Designing an antibody Fv against ClpS

The target was the ATP-dependent Clp protease adaptor ClpS from Planctomycetaceae.

Target sequence: MIATPDVSEPEAQVRPKHRAEPSKTKPKKQPQYAVIVLNDDLHTYDYVIEALCRVCGHSVVSAYQLAKEVDETGRAIVWTGTLELAELKRDQLRGFGPDTYARQPVEFPLGVVIEPLPA

Starting design, numbered sequentially along each chain: VH: EVQLQESGAELVRPGTSVKMSCKAAGYTFTKYYMGWVKQRPGHGLEWIGDIYPKKGETNYNEKFKGKATLTADTSSSTAYMQLSSLTSEDSALYYCARDNKKHEYHLAYWGQGTLVTVSA VL: DIVMTQSPASLSASVGETVTITCRASENITFLVTWYQQKQGKSPQLLVYNAAILEEGVPSRFSGSGSGTQFSLKINSLQPEDFGSYYCQHAKRVPLTFGTGTKLEIK

Backbone model:
């Protein structure tokens, strides 16, 4: 009897790469979570780019595309993986520090939430 | 379409003042810094300063404090720069350039330049 | 103030050649460099920002690279419309400063 393939494939529109995905185990699906950055009109692109590069491992070019998506649509998925790692990424993004690229420093945290991805 | 239209060339005498304008169109004037850049013939580019029109907030290069005064009129979507106590060193081409709200200090849009000639 | 040092100051090249202009910052500016092109009698035009991102409408023969204190602008397959002056600028903090400029002339 051939085992049914697991429905564990991350959603196709998730664009940040991640390396923590342990999908090597046969037939088990792991719940996947998205780390989502929310737009505000005060954090600069340069701050968001630096944060996404350092916390989520994006290139400057891919981090720019995500910052643009946040600005244009209000939100973007910047990382995906297990809940525990998503919570770490969220906390690291929230705690990245003040945005000193802005002419007036932005001291409140970047808006970041976690949502489950569809199975 | 973003457009920055600067005022016409000025021929002025030493010791006087001149005020030039930069009329903005095609975007929300109050949401972006407007910068000013000096270019002398055969020289490079020098950032003078900028202004945030909504609040009148200004930043100046120390080299130009006391020389340049930046103002803005939000009702006419026009930024102004006044140069005081003119000398021959002030003869230059002066650009307004809009900062990019999303990438601070990136000057994506430039006016055509205002030529100031200081002559006795 | 952050000092931006460009080299070479002038450069002659033929159509079809590949040229590279470099810019050095006096301190670490991460990826915060912008490149402008200024053709004779025209306003400066933004080419590249954040070291490597091409402005909309800029031909793909232009590319930028670098980080920290060393940055480069590369023009592949030089075209007649590419000659003029090129300036780097740091975008880290006020006052903004520009590189000394590179005049690119056609042979």
């Amino acid at each position: 009897m051939i085992a049914t393939p697991d429905v564990s494939e991350p959603e196709a529109q998730v664009r940040p790469k991640h390396r923590a995905e342990p999908s090597k185990t046969k037939p088990k699906k792991q719940p996947q979570y998205a780390v989502i950055v929310l737009n505000d009109d005060l954090h600069t692109y340069d701050y968001v780019i630096e944060a996404l590069c350092r916390v989520c491992g994006h290139s400057v070019v891919s981090a720019y595309q995500l910052a643009k998506e946040v600005d244009e649509t209000g939100r973007a998925i910047v990382w995906t993986g297990t809940l525990e790692l998503a919570e770490l990424k969220r906390d690291q993004l929230r705690g990245f520090g003040p945005d000193t690229y802005a002419r007036q420093p932005v001291e409140f945290p970047l808006g970041v939430v976690i949502e489950p991805l569809p199975a | 379409e973003v457009q920055l239209q600067e005022s016409g060339a000025e021929l002025v005498r030493p010791g006087t003042s001149v005020k030039m304008s930069c009329k903005a169109a095609g975007y929300t004037f109050t949401k972006y810094y407007m910068g000013w850049v000096k270019q002398r013939p055969g020289h490079g580019l020098e950032w003078i300063g900028d202004i945030y029109p909504k609040k009148g907030e200004t930043n100046y290069n120390e080299k130009f404090k006391g020389k340049a005064t930046l103002t803005a009129d939000t009702s006419s979507s026009t930024a102004y720069m006044q140069l005081s106590s003119l000398t021959s060193e002030d003869s230059a081409l002066y650009y307004c350039a809009r900062d990019n709200k999303k990438h601070e200090y990136h000057l994506a849009y430039w006016g055509q330049g205002t030529l100031v000639t200081v002559s006795a | 103030d952050i000092v931006m040092t460009q080299s070479p100051a002038s450069l002659s090249a033929s159509v079809g050649e590949t040229v590279t202009i470099t810019c050095r910052a006096s301190e670490n500016i991460t990826f915060l460099v912008t490149w402008y092109q200024q053709k004779q009698g025209k306003s400066p035009q933004l080419l590249v920002y954040n070291a490597a991102i091409l402005e909309e409408g800029v031909p793909s023969r232009f590319s930028g690279s670098g980080s920290g204190t060393q940055f480069s602008l590369k023009i592949n397959s030089l075209q007649p419309e590419d000659f003029g002056s090129y300036y780097c600028q740091h975008a880290k903090r006020v006052p903004l400063t520009f590189g000394t400029g590179t005049k690119l002339e056609i042979k």

All structures and binding effects described here were computed; none were measured.

Step 1 combined VH K101N, K102L and Y105D. VH Lys101 had grazed target Asp41, VH Lys102 had engaged target Tyr45 and formed a salt bridge with Asp71, and VH Tyr105 had rested on target Arg103. Following these changes, the binder was predicted to bind less tightly. No reliable pose emerged to show which was responsible, and the starting sequence remained the working design.

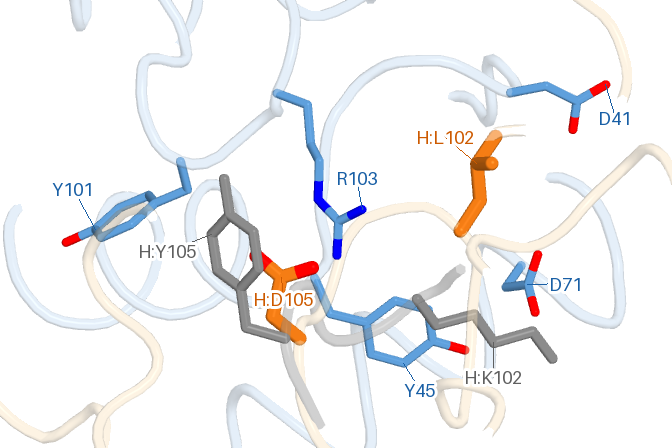
VH K102L and Y105D near target Tyr45, Asp71 and Arg103, with old side chains gray, new ones orange and target residues blue. The close-ups each come from a single predicted structure, whose polar contacts are dashed; the text goes by what most predictions agree on, which may be fewer bonds.

Step 2 made VH D50Q and H106T. VH Asp50 had formed a salt bridge with target Arg103, while VH His106 had brushed target Asp46. According to the model, the pair likely diminished binding. The pose was uncertain, but removing a charged partner of the arginine was a plausible cause.

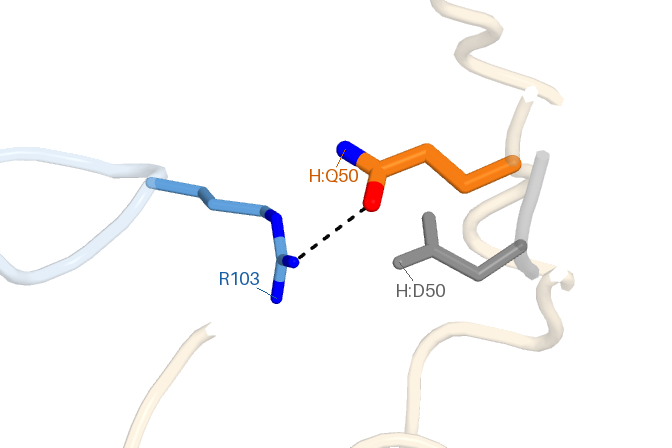
VH D50Q beside target Arg103.

Step 3 tried VH Y33L, VH D99E and VL N50P. VH Tyr33 had packed against target Arg103, VH Asp99 had paired with its charge, and VL Asn50 had hydrogen-bonded to target Asp46. In summary, the prediction was neutral. The leucine kept the packing, but the salt bridge and hydrogen bond disappeared, as did VL Tyr49's hold on target Tyr64. New packing of VL Ala51 on target Val60 may have compensated.

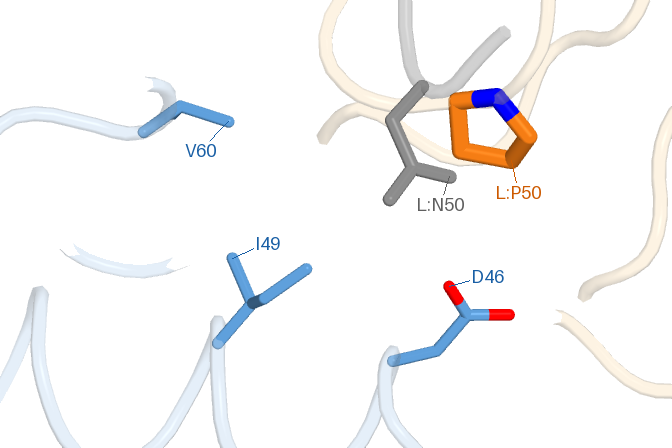
VL N50P with target Asp46, Ile49 and Val60.

Step 4 introduced VH N59E, VH Y105W and VL L32M. VH Asn59 had skimmed target Arg103, VH Tyr105 had leaned on it, and VL Leu32 had lain against target Asp46 and Tyr101. Computed binding showed parity with the working design. The replacements preserved these contacts, and the tryptophan added a hydrogen bond to the target Tyr101 backbone without evident benefit.

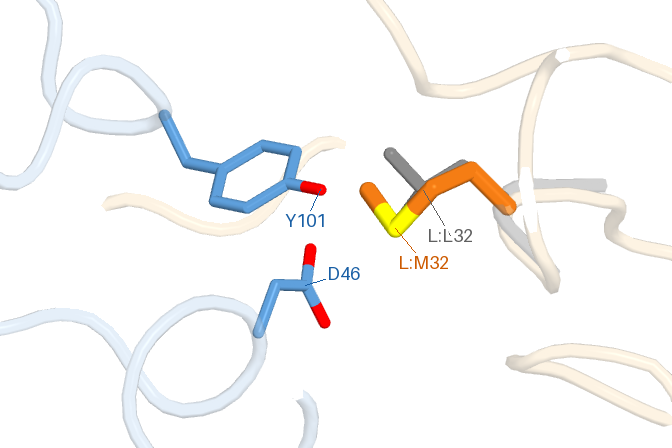
VL L32M with target Asp46 and Tyr101.

Step 5 made VH E104D and Y105R. VH Glu104 had touched target Thr44 and Ala102 and formed a salt bridge with Arg103, where VH Tyr105 also packed. Following these changes, tighter binding was predicted, and this became the working design. VH Asp104 packed on target Tyr45 and made a backbone hydrogen bond to Arg103. VH Arg105 lay against target Tyr101 and hydrogen-bonded to the backbone of Tyr101 and Ala102. Arginine can donate to several carbonyls at once, which perhaps outweighed both new residues sitting near like charges.

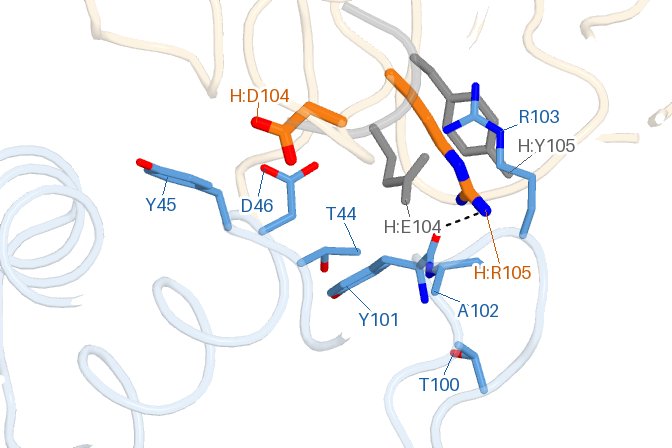
VH E104D and Y105R with target Tyr45, Asp46, Tyr101, Ala102 and Arg103.

Step 6 combined VH D50E, VH R105L and VL F31W. VH Asp50 had paired with target Arg103, VH Arg105 had gripped the neighboring backbone, and VL Phe31 had covered target Ile49, Glu50 and Val60. The model indicated that binding likely weakened. The glutamate and tryptophan kept their predecessors' contacts, so suspicion fell on the leucine, whose side chain cannot form hydrogen bonds.

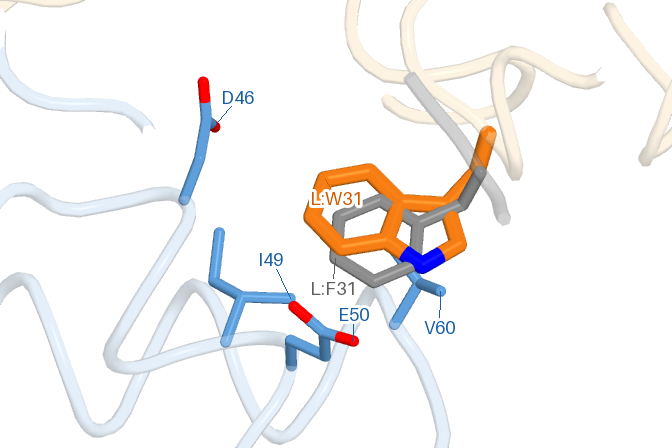
VL F31W with target Ile49, Glu50 and Val60.

Step 7 tried VH H103K and VL I53K. VH His103 had rested on target Thr44, and VL Ile53 on target Val60 and Tyr64. The predicted verdict was a large setback, with no dependable pose. A charge probably suited that hydrophobic patch poorly, though losing the histidine could also have mattered.

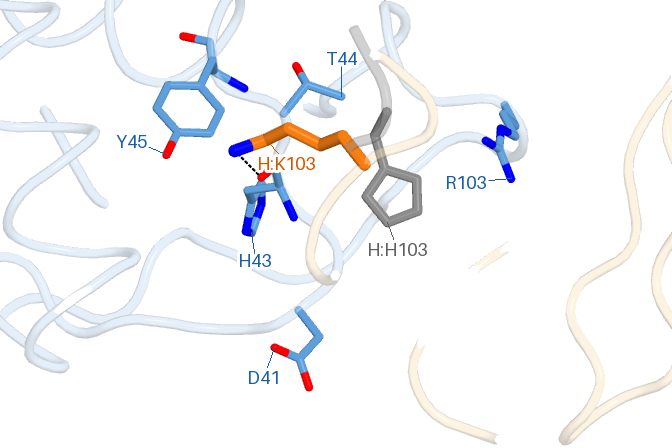
VH H103K near target Asp41, Thr44 and Tyr45.

Step 8 paired VH H103L with VL F31D, replacing the histidine on target Thr44 and the ring over target Ile49, Glu50 and Val60. Modelled binding showed a large loss relative to the working design, and the binder could not be placed confidently. An aspartate would face greasy side chains and a like charge, but the histidine had again been removed too.

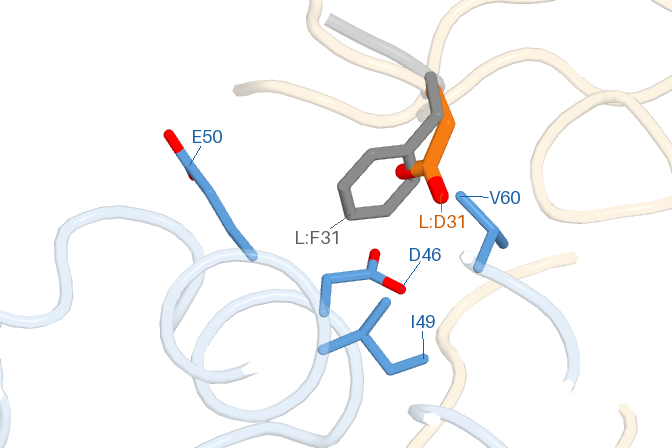
VL F31D near target Ile49, Glu50 and Val60.

Step 9 made VL Y49T and V94L. VL Tyr49, in the framework, had packed on and hydrogen-bonded to target Tyr64, whereas VL Val94 had no lasting contact. With these changes the binder was expected to bind more tightly, and both were carried forward. The threonine made no stable contact and the leucine only grazed target Arg103, so the contacts did not explain the gain.

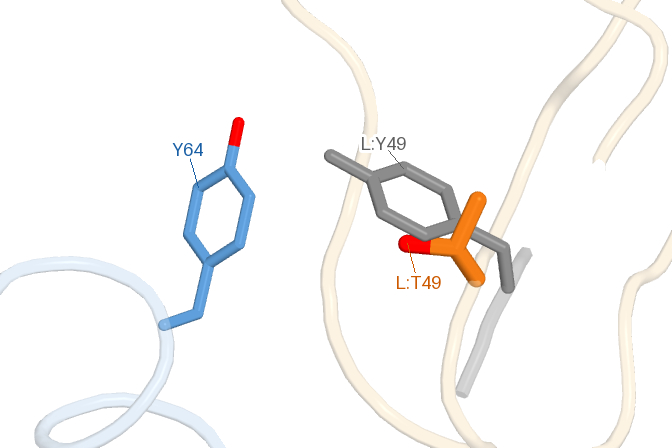
VL Y49T beside target Tyr64.

Step 10 introduced VH D99E and R105K. VH Asp99 had formed a salt bridge with target Arg103, and VH Arg105 had hydrogen-bonded to the target backbone from Thr100 to Ala102. From what the model said, the pair likely left binding unchanged. The glutamate kept the bridge, and the lysine still reached the Tyr101 backbone, suggesting that another long donor could serve.

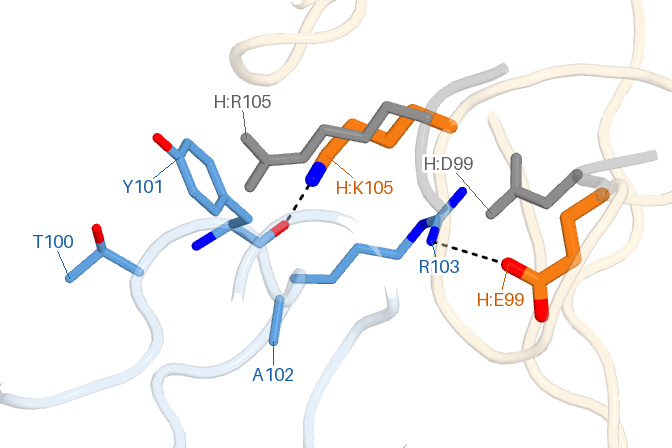
VH R105K and D99E with target Thr100, Tyr101, Ala102 and Arg103.

Step 11 combined VH K102Y, VL E56S and VL A91I. VH Lys102 had contacted target Asn39, Asp40, Tyr45 and Asp71. VL Glu56 had no steady partner, and VL Ala91 had brushed target Asp46 and Tyr101. The computed summary was a setback. The serine stayed unengaged, the isoleucine packed on target Asp46, and the tyrosine met only target Asp41. Giving up the lysine's contacts for so little may have been the cost.

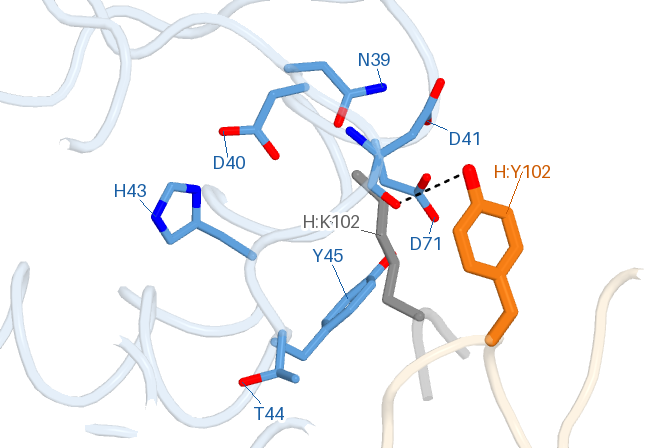
VH K102Y with target Asn39, Asp40, Asp41, Tyr45 and Asp71.

Step 12 tried VH D99I, VH D104W and VL F31V. VH Asp99 had paired with target Arg103, VH Asp104 had sat near the like-charged target Asp46, and VL Phe31 had covered target Ile49, Glu50 and Val60. Predicted binding was level with the working design. The pose shifted, and the salt bridge and ring packing were lost. Possibly in compensation, the tryptophan packed on target Arg103 and bonded to the Tyr101 backbone, while VH Asn100 reached target Asp71.

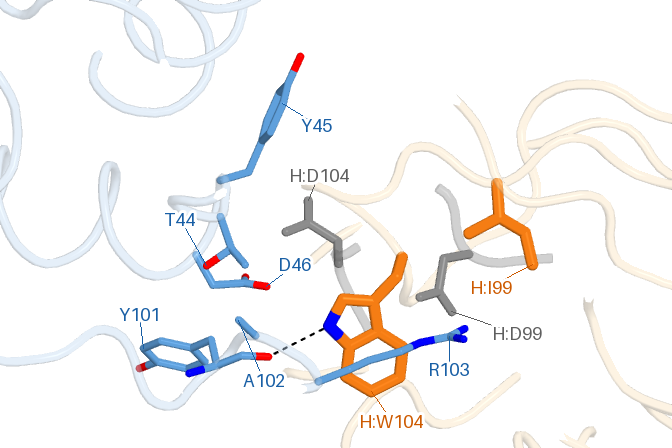
VH D104W and D99I with target Asp46, Tyr101 and Arg103.

Step 13 made VH K101F and R105G. VH Lys101 had lain on target Tyr45, near Lys68, and VH Arg105 had held the target backbone around Tyr101. Following these changes, weaker binding was predicted. In a shifted pose, the phenylalanine packed on target Tyr45 and Tyr64, but the glycine lost contact, again pointing to the value of a donor at VH 105.

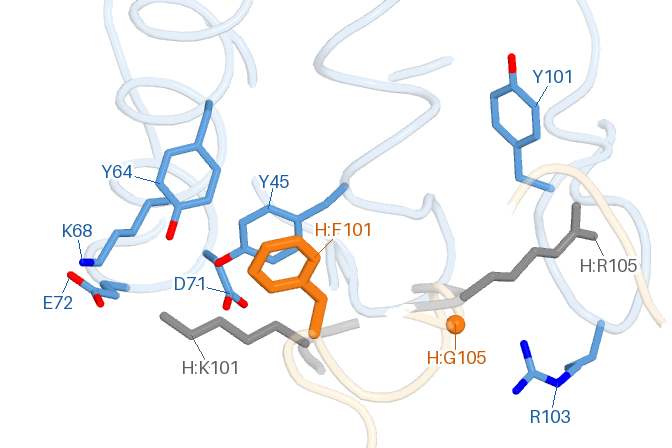
VH K101F and R105G with target Tyr45, Tyr64 and Tyr101.

Step 14 paired VH K101H with H106T. VH Lys101 had packed on target Tyr45, and VH His106 had hydrogen-bonded to target Asp46. The model suggested no effect on binding. The threonine lost that bond, perhaps offset by the new histidine contacting target Tyr45 and Tyr64 and by VH Lys102 pairing with target Asp41. This tolerance of H106T made D50Q the likelier culprit in step 2.

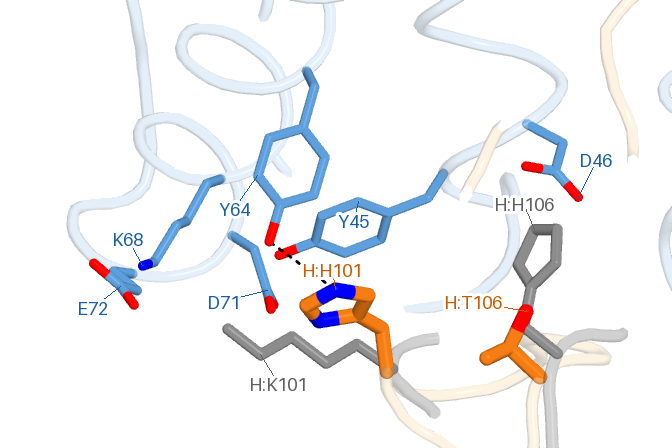
VH K101H and H106T with target Tyr45, Asp46 and Tyr64.

Step 15 introduced VH H103K and VL I53E. VH His103 had made a backbone hydrogen bond to target Arg103, and VL Ile53 had covered target Val60 and Tyr64. In sum, a large setback was predicted. The lysine kept its backbone bond and added a hydrogen bond to the target Asp41 backbone, while the glutamate touched only target Tyr64. Either charge at VL 53 had now fared badly, though always alongside H103K.

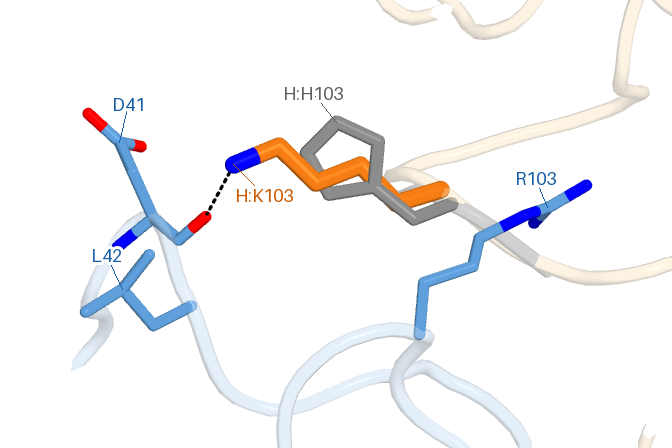
VH H103K with target Asp41, Leu42 and Arg103.

Step 16 tried VH D99K and VL L32A, replacing a salt bridge to target Arg103 and packing on target Asp46 and Tyr101. Computed binding matched the working design. The lysine found no steady partner and the alanine merely skimmed target Tyr101. The pose shifted, however, bringing VL Thr30 onto target Glu50 and VL Lys92 to target Glu50 and Tyr101, which probably made up the difference.

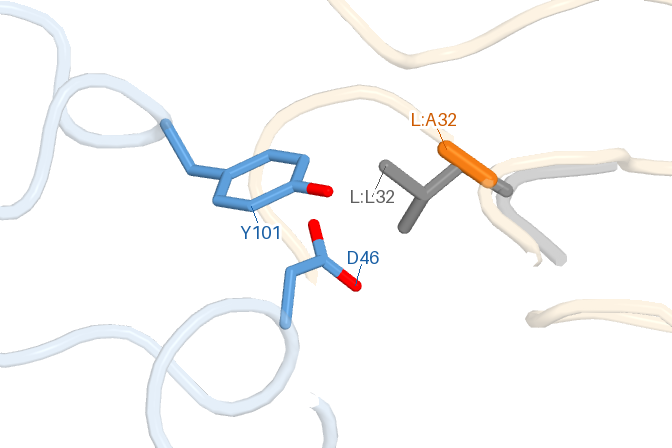
VL L32A with target Asp46 and Tyr101.

Step 17 combined VH K102H, VL L32M and VL I53L. VH Lys102 had contacted target Asn39, Asp40, Tyr45 and Asp71. VL Leu32 had lain on target Asp46 and Tyr101, and VL Ile53 on target Val60 and Tyr64. Following these changes, the binder was predicted to bind more tightly, and all were kept. The histidine retained only the Tyr45 packing, the methionine preserved its predecessor's contacts, and the leucine added target Val61. The pose shifted, letting VH His103 hydrogen-bond to target Asp46 and pack on Tyr64, while VL Thr30 met target Glu50. The new fit apparently outweighed the lost salt bridge, although no single change could be credited.

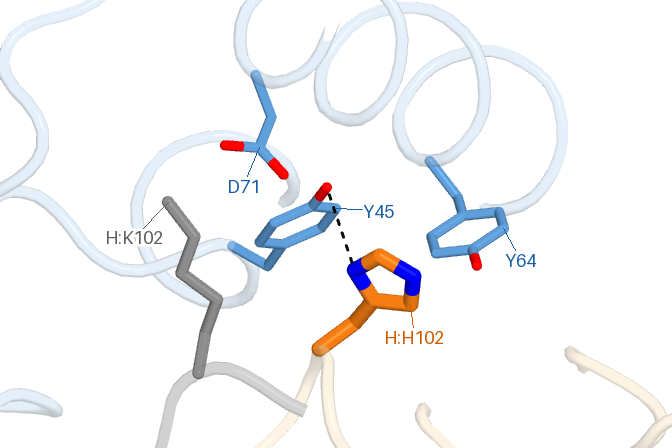
VH K102H with target Tyr45, Tyr64 and Asp71.

That variant was the best overall, with a confidently modelled interface and far better predicted binding than the start. It carried VH K102H, E104D and Y105R, and VL L32M, Y49T, I53L and V94L.

Final design: VH: EVQLQESGAELVRPGTSVKMSCKAAGYTFTKYYMGWVKQRPGHGLEWIGDIYPKKGETNYNEKFKGKATLTADTSSSTAYMQLSSLTSEDSALYYCARDNKHHDRHLAYWGQGTLVTVSA VL: DIVMTQSPASLSASVGETVTITCRASENITFMVTWYQQKQGKSPQLLVTNAALLEEGVPSRFSGSGSGTQFSLKINSLQPEDFGSYYCQHAKRLPLTFGTGTKLEIK

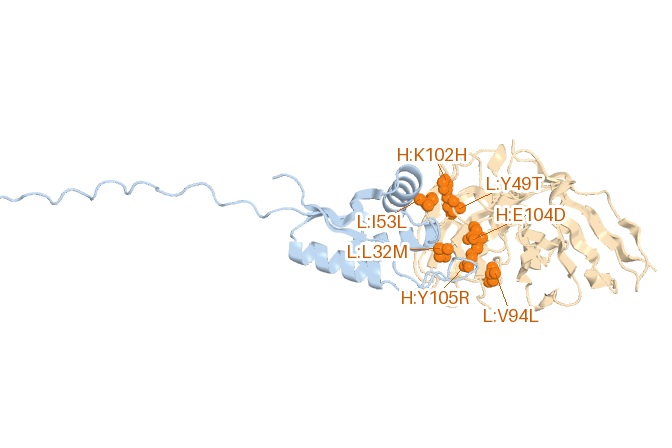
The final complex, with the target pale blue, the binder pale orange and side chains that differ from the start as orange spheres.

Against this target, the predictions favored hydrophobic cover for the helical surface: leucine at VL 53 over target Val60, Val61 and Tyr64, phenylalanine at VL 31 over target Ile49, Glu50 and Val60, and methionine or leucine at VL 32. Target Asp46 was served by hydrogen bonds from VH His103, VH His106 and VL Asn50, target Glu50 by VL Lys92, and target Tyr45 by packing from VH His102. On the target loop, they favored a long donor such as arginine at VH 105 for the backbone around Tyr101, with VH Asp50 and Tyr33 meeting target Arg103. VH 99 was tolerant.

The predictions argued against charges at VL 53, aspartate at VL 31, replacing VH His103, neutralizing VH Asp50, leucine or tyrosine at VH 102, and side chains at VH 105 that cannot donate a hydrogen bond. Each of these warnings rested on changes made in combination, so each remained an inference.